Scientist: The target is the endolytic peptidoglycan transglycosylase RlpA from Acetobacteraceae.

Target sequence: MKVQRGPASYYADRFHGRKMANGERFDRDSNSAASRTLPLGTTVQVTNLANGRTATVKIEDRGPYVGNRVIDLSPATAETLGMINAGVVMVEVRPVQMASLQNF

Starting minibinder sequence: MTDLERQEAELIDSYERYGEFMRELKEERAAGLGDSAAHKKDFNYTAEELVGIQIELKQVRAAIRAAQ

In silico complex, binder last:
Amino acid sequence: MKVQRGPASYYADRFHGRKMANGERFDRDSNSAASRTLPLGTTVQVTNLANGRTATVKIEDRGPYVGNRVIDLSPATAETLGMINAGVVMVEVRPVQMASLQNF
Amino acid sequence: MTDLERQEAELIDSYERYGEFMRELKEERAAGLGDSAAHKKDFNYTAEELVGIQIELKQVRAAIRAAQ
């Protein structure tokens, strides 16, 4: 899977409790994220290119469909990345190898 | 199910979910609850996403027809 760069935004609070593409319900405090192209269940590292902060998220939903955005994030993840006030920031999205997480 | 057919199903599901949000936002606006900046932002965002989904759905359906 390729590294992606582009604008990221985050879900409005009204999405909390709504079904995602994987059938689970969106929790604004989770690490759920939306991508048009990455497989559901993919874990990725997101880096806010303005400040260098990172967070790990799981692709559980589809979208966004407009604005050339590459990913939408939960409000909790957006807070970790320091992007709440900016609303939209440029990010790098890098897939994480799942096998390394299972080798504890 | 082919990859195109899976994409179509996902787009239909997304359209239904955003459509529900749009109905709620329209009801709130009709009730006089749509004046906040946050509500206007949510309304515009949802409307734009629905248009984007429709455009992509049209493209996927055309690709399915071309493959038949």

Colleague: All the structures and binding outcomes here are computed predictions, not measurements.

Scientist: Does E28W, in the binder's first helix, gain or lose affinity relative to the start?

Colleague: It loses predicted affinity. E28 forms a salt bridge with target R14, which neutral tryptophan cannot do. That may be the cost, though the variant cannot be placed reliably on the target.

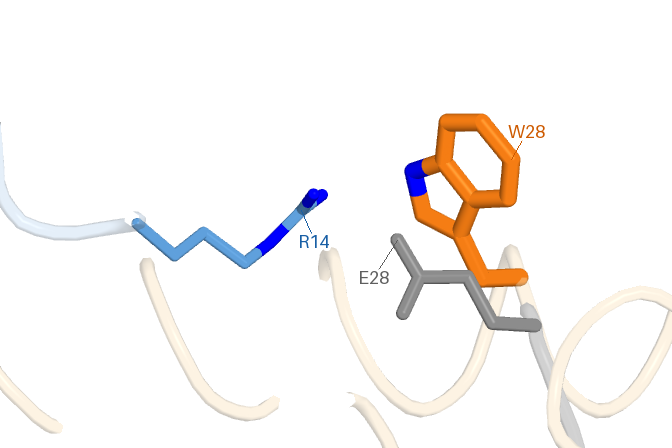
E28W beside target R14, with the old side chain gray, the new one orange and the target blue. Throughout, dashed lines are the polar contacts of just the one model drawn; the text counts only contacts that most of the models share.

Scientist: Is a variant with both L11F and L25Y stronger or weaker than the current lead?

Colleague: Weaker, by prediction. In the first helix, L11 rests against target Y65 and L25 against target R14. Aromatic rings may be too bulky, but the variant's pose is uncertain and either change could be responsible.

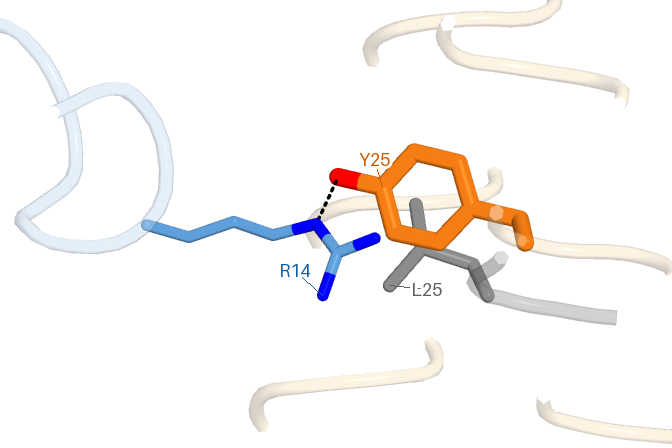
L25Y beside target R14.

Scientist: After E49K, in the second helix, does the binder attach better?

Colleague: No, it is predicted to attach far less well. E49 lies against target P64 and Y65, hydrogen-bonds to the backbone of Y65 and V66, and pairs with R69. Lysine cannot accept hydrogen bonds and could repel that arginine, although no dependable pose confirms this.

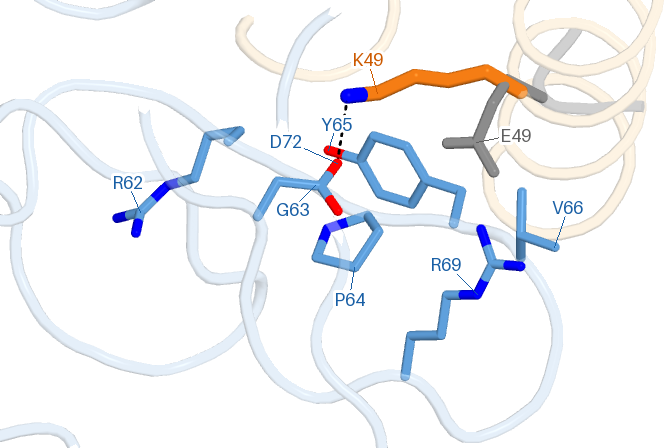
E49K among target P64, Y65, V66 and R69.

Scientist: Should D42A together with E49K bind worse than the current lead?

Colleague: Yes, the prediction is far worse. Besides the charge reversal at 49, alanine removes the second-helix carboxylate that pairs with target R14. The binding geometry is unclear, and since E49K alone does badly, D42A's share is unknown.

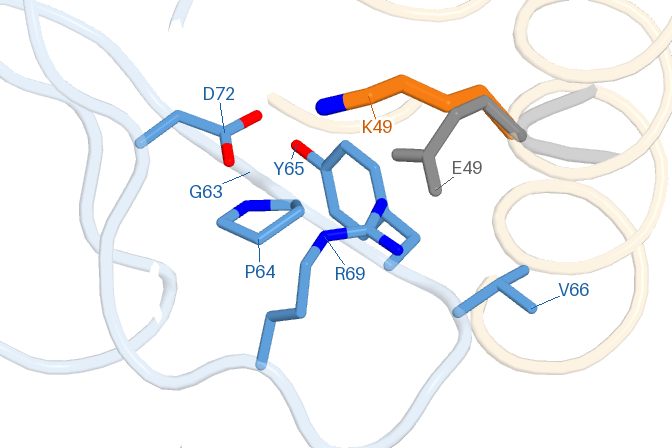
E49K near target Y65, V66 and R69, with the variant laid onto the earlier design's pose.

Scientist: Tell me if E48Y compromises binding.

Colleague: No, predicted binding is about the same. On the second helix, E48 only grazes target V66, whereas tyrosine settles against it. The added contact brings no clear benefit, so the start remains the current lead.

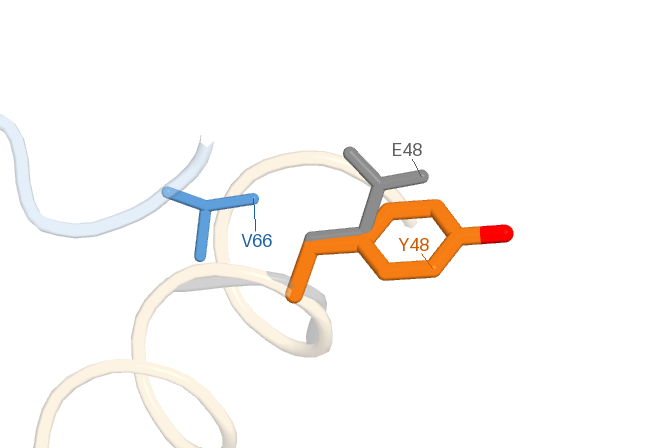
E48Y beside target V66.

Scientist: Does E49Y gain or lose affinity?

Colleague: It loses computed affinity. Tyrosine gives up the charge that pairs with target R69 and brings a large ring to the target's P64 to V66 loop. Crowding is plausible, but there is no trustworthy pose to inspect.

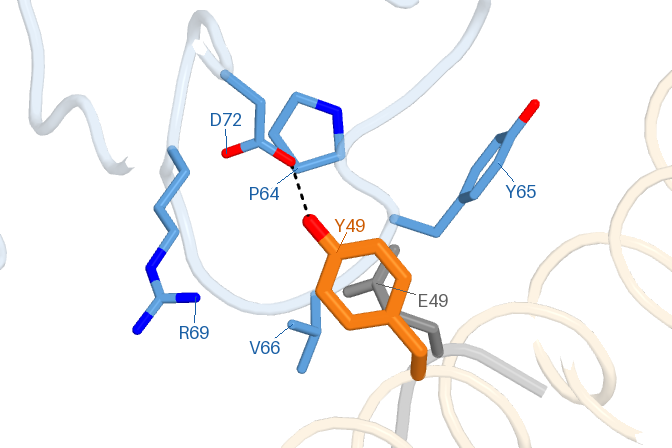
E49Y near target P64, Y65, V66 and R69.

Scientist: Is E49S stronger or weaker than the current lead?

Colleague: Far stronger in the prediction, and it becomes the current lead. Serine only brushes target Y65 and V66, giving up glutamate's hydrogen bonds and salt bridge. Meanwhile binder Y45 gains contact with target V66 and binder E24 pairs with target R14, though binder R17 stops leaning on target K19. Perhaps a small residue lets the helix seat better, or avoids the cost of stripping water from a charge.

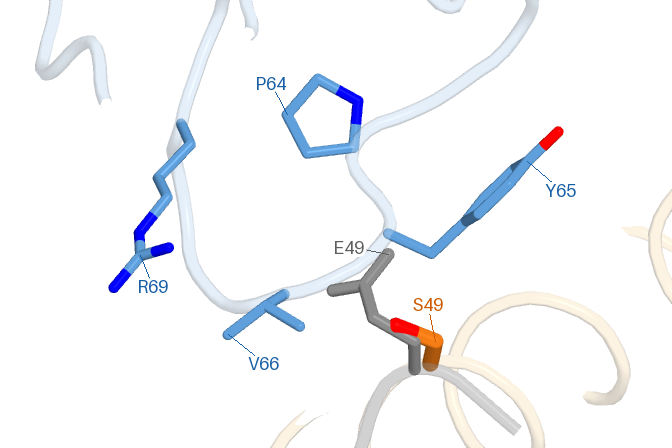
E49S near target P64, Y65, V66 and R69.

Scientist: With Y45E added, does the binder attach better?

Colleague: Yes, it is predicted to, and the change is kept. On the second helix, Y45 touches target F15 and V66 and hydrogen-bonds to D72. Glutamate keeps the V66 contact and forms a salt bridge with target R69, plausibly replacing the partner that arginine loses with E49S. Binder E48 also gains a hydrogen bond to the target's G67 backbone, and binder E56 meets target Y65.

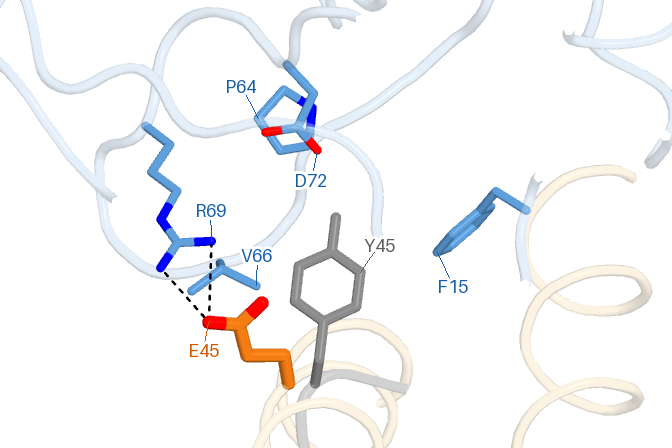
Y45E among target F15, V66, R69 and D72.

Scientist: Should E28M with H39N bind worse than the current lead?

Colleague: Yes, it is expected to bind worse. Methionine touches target R14 without the salt bridge, while N39, on the second helix, hydrogen-bonds to that arginine, which histidine hardly reaches. Binder E24 also loses its bridge to R14, and binder E48 its bond to target G67. Neutral contacts may substitute poorly for charge pairing, but the two changes are not separated.

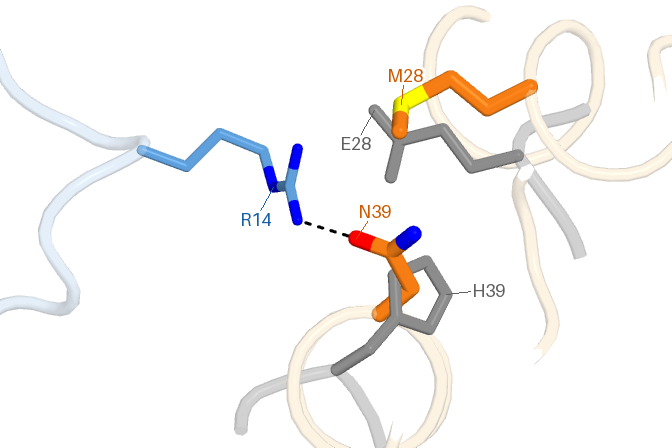
E28M and H39N around target R14.

Scientist: Does I53F, in the second helix, compromise binding?

Colleague: Yes, modelled binding suffers. Both side chains lie against target Y65, but with phenylalanine, binder L11 and S14 lose their contacts with that tyrosine, including the S14 hydrogen bond. The larger ring seems to disrupt a fit that several residues share.

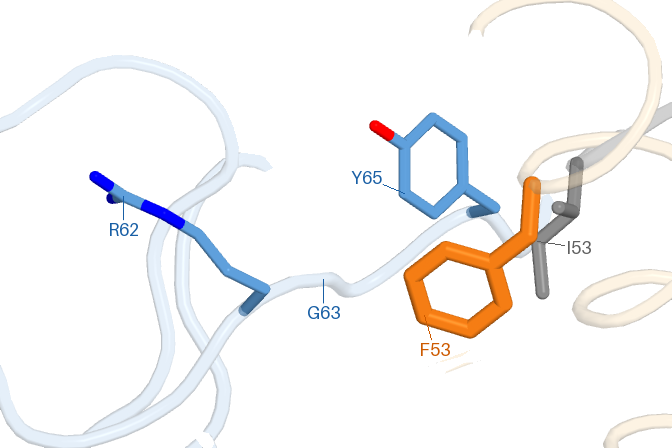
I53F near target R62, G63 and Y65.

Scientist: Does combining S49T and E56M gain or lose affinity?

Colleague: It loses predicted affinity. Threonine sits more fully against target Y65. Farther along the second helix, methionine touches target R36 and Y65 but lacks glutamate's salt bridge to R36. Binder E45 also loses target V66 and R69. Lost charge pairs may outweigh the new packing, though neither change can be blamed alone.

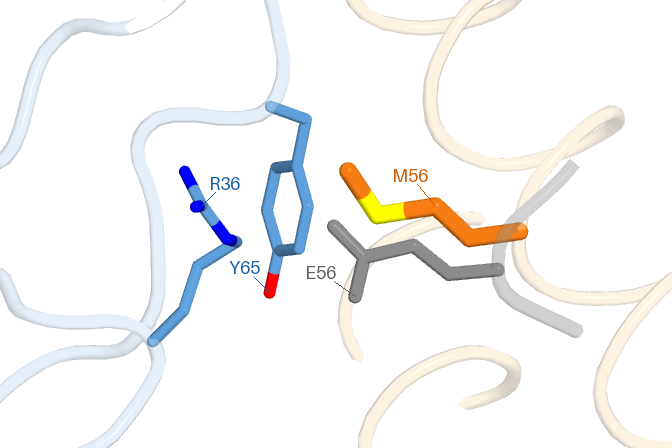
E56M beside target R36 and Y65.

Scientist: Is F21L, in the first helix, stronger or weaker than the current lead?

Colleague: Stronger, as computed, so it joins E49S and Y45E. Phenylalanine contacts target F15 and R18, whereas leucine contacts target R14 and F15. The smaller, branched side chain may fit this surface better, even though binder E24 loses its salt bridge with R14.

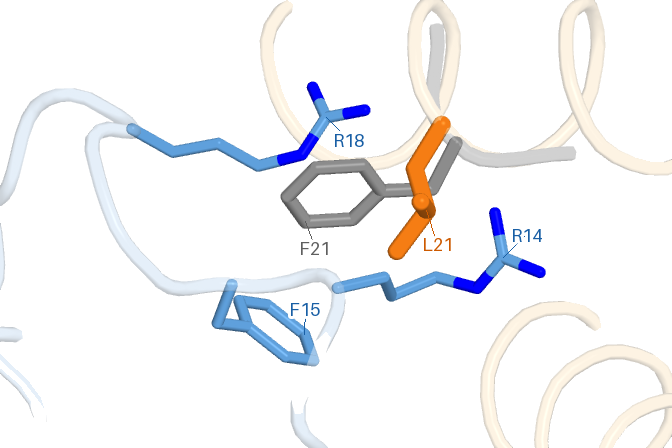
F21L among target R14, F15 and R18.

Scientist: After R6V and S49D together, does the binder attach better?

Colleague: No, predicted attachment is far poorer. Valine removes a first-helix positive charge near target R62 and makes no lasting contact. Aspartate hydrogen-bonds to the target's Y65 backbone, but binder E45 loses target V66 and binder E48 loses its bond to target G67. I suspect the return of charge at 49, although R6V could contribute.

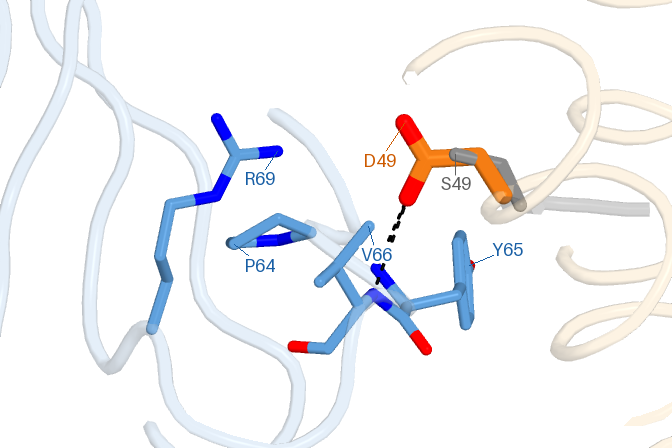
S49D near target P64, Y65, V66 and R69.

Scientist: Should D13L bind worse than the current lead?

Colleague: Yes, worse by prediction. D13, on the first helix, scarcely reaches target A21, and leucine finds no steady partner. The effect may be indirect: binder R17, one turn away, loses its hydrogen bond to the target's K19 backbone and comes against target F15.

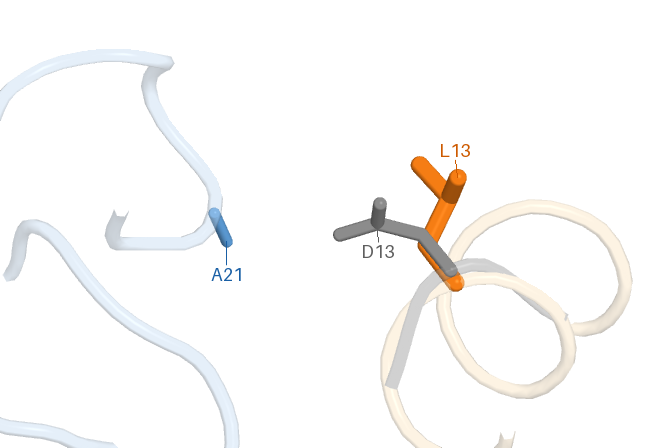
D13L near target A21.

Scientist: Tell me if L21Y compromises binding.

Colleague: Yes, predicted binding weakens. Tyrosine touches target F15 and R18, as phenylalanine does, and lacks leucine's contact with target R14. Both aromatics trail leucine, which suggests that this spot suits a compact aliphatic side chain.

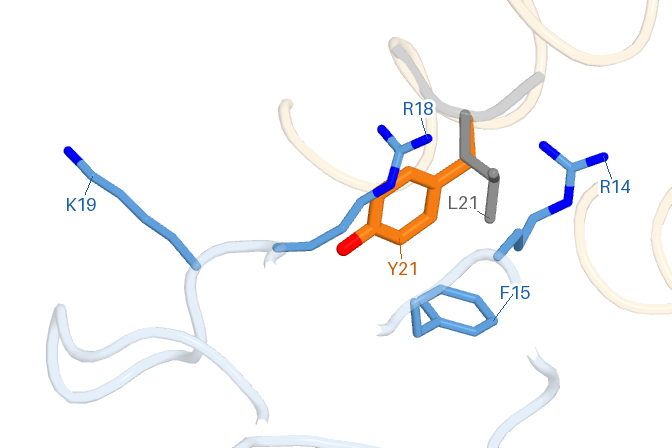
L21Y among target R14, F15, R18 and K19.

Scientist: Does R17W, in the first helix, gain or lose affinity?

Colleague: It loses a great deal of predicted affinity. Tryptophan keeps a hydrogen bond to the target's K19 backbone and lies against target F15 and R18, but arginine's salt bridge with target D61 is gone. That charge pair appears to matter more than the added aromatic surface.

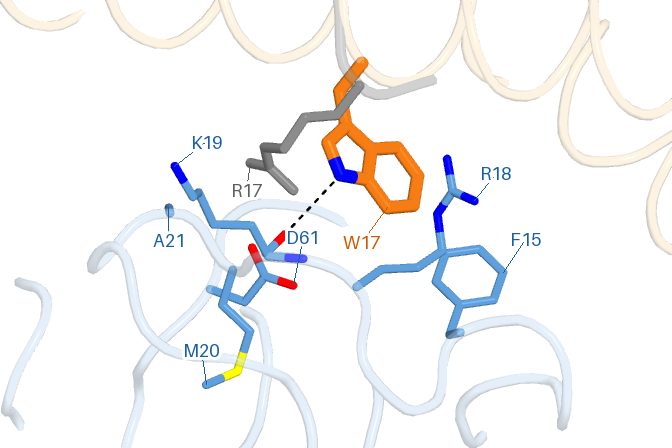
R17W near target F15, R18, K19 and D61.

Scientist: Is L25W stronger or weaker than the current lead?

Colleague: Far weaker, as modelled. Leucine nestles against target R14, while tryptophan only skims it. Binder D42 loses its salt bridge to R14, although binder E24 gains one, and binder E48 loses its bond to target G67. Bulk probably disturbs the arrangement around R14, which would also fit the trial containing L25Y.

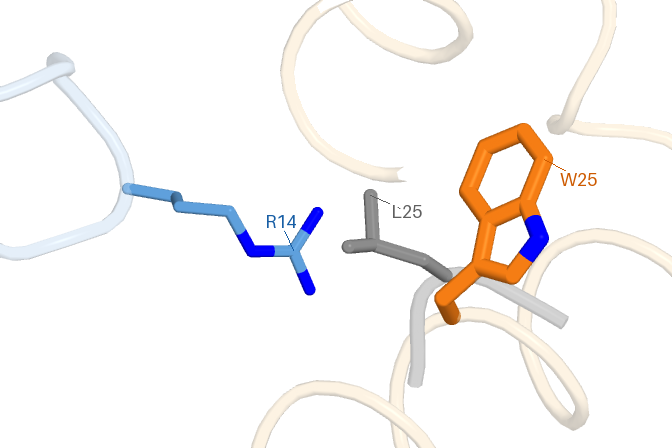
L25W beside target R14.

Scientist: With H39F and G52N, both in the second helix, does the binder attach better?

Colleague: Yes, it is predicted to attach better, and both are carried forward. Residue 39 only grazes target R14 either way. Where glycine has no steady contact, N52 lies against target Y65 and hydrogen-bonds to its backbone. Binder L21 also gains contact with target R18. Asparagine offers a visible explanation, but no variant separates the two changes.

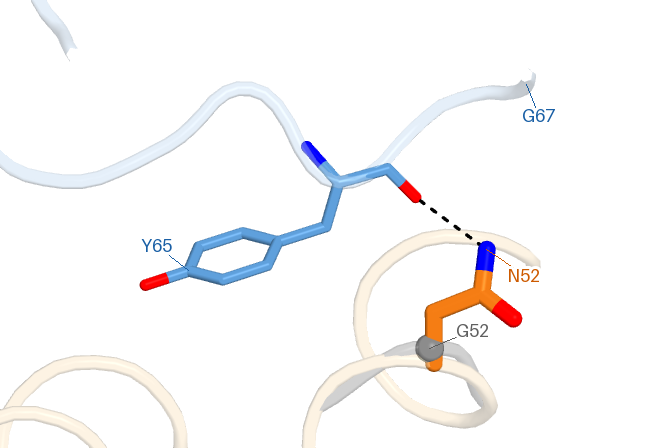
G52N beside target Y65 and G67.

Scientist: Should V51T bind worse than the current lead?

Colleague: No, it is expected to bind about the same. Neither valine nor threonine at this second-helix position keeps contact with the target, which probably explains the indifference. The change is not kept.

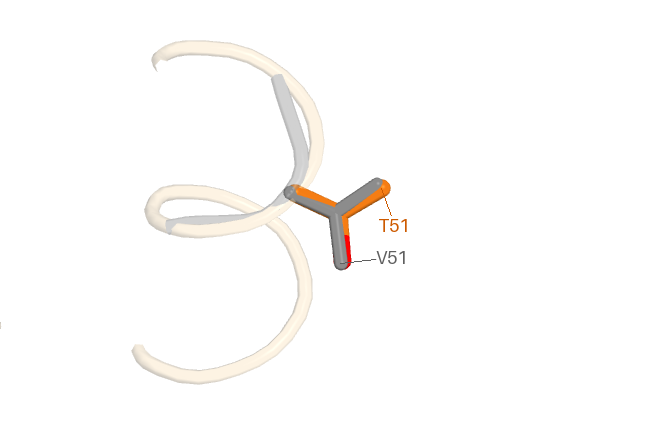
V51T, with no target residue close enough to be drawn.

Scientist: Which design is best overall?

Colleague: The one carrying F21L, H39F, Y45E, E49S and G52N. It is predicted to bind far better than the start, with a confidently modelled interface.

Its sequence: MTDLERQEAELIDSYERYGELMRELKEERAAGLGDSAAFKKDFNETAESLVNIQIELKQVRAAIRAAQ

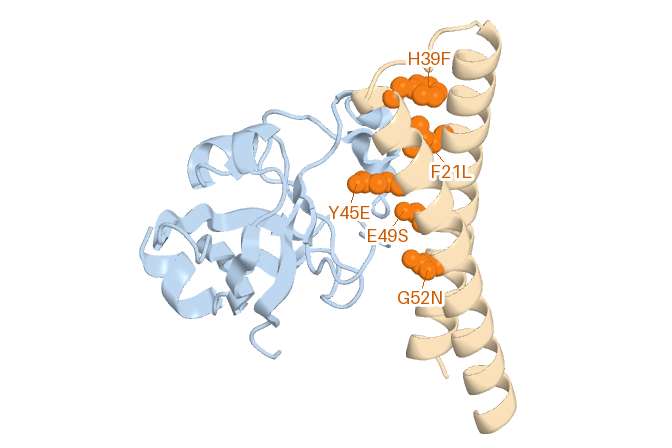
The whole final complex, with the target pale blue, the binder pale orange and side chains that differ from the start as orange spheres.

Scientist: What does this target want from a binder?

Colleague: The predictions favor acidic side chains facing its arginines: binder E28 and D42 at target R14, E24 at target R18, E10 at target R62 and E45 at target R69. Binder R17 supplies the opposite charge for target D61 and bonds to the target's K19 backbone. Leucines at binder positions 21 and 25 suit the surface around target R14 and F15.

Target Y65 is held by binder L11, S14, Y18, N52 and I53, while binder E48 bonds to the backbone of nearby target G67. Beside that loop, the predictions favor small, neutral serine at binder position 49, even over a glutamate with more contacts.

They disfavor charge or bulk at binder position 49, aromatic replacements at 17, 21, 25, 28 and 53, and leucine at 13. A new contact is best judged together with whatever its neighbors lose.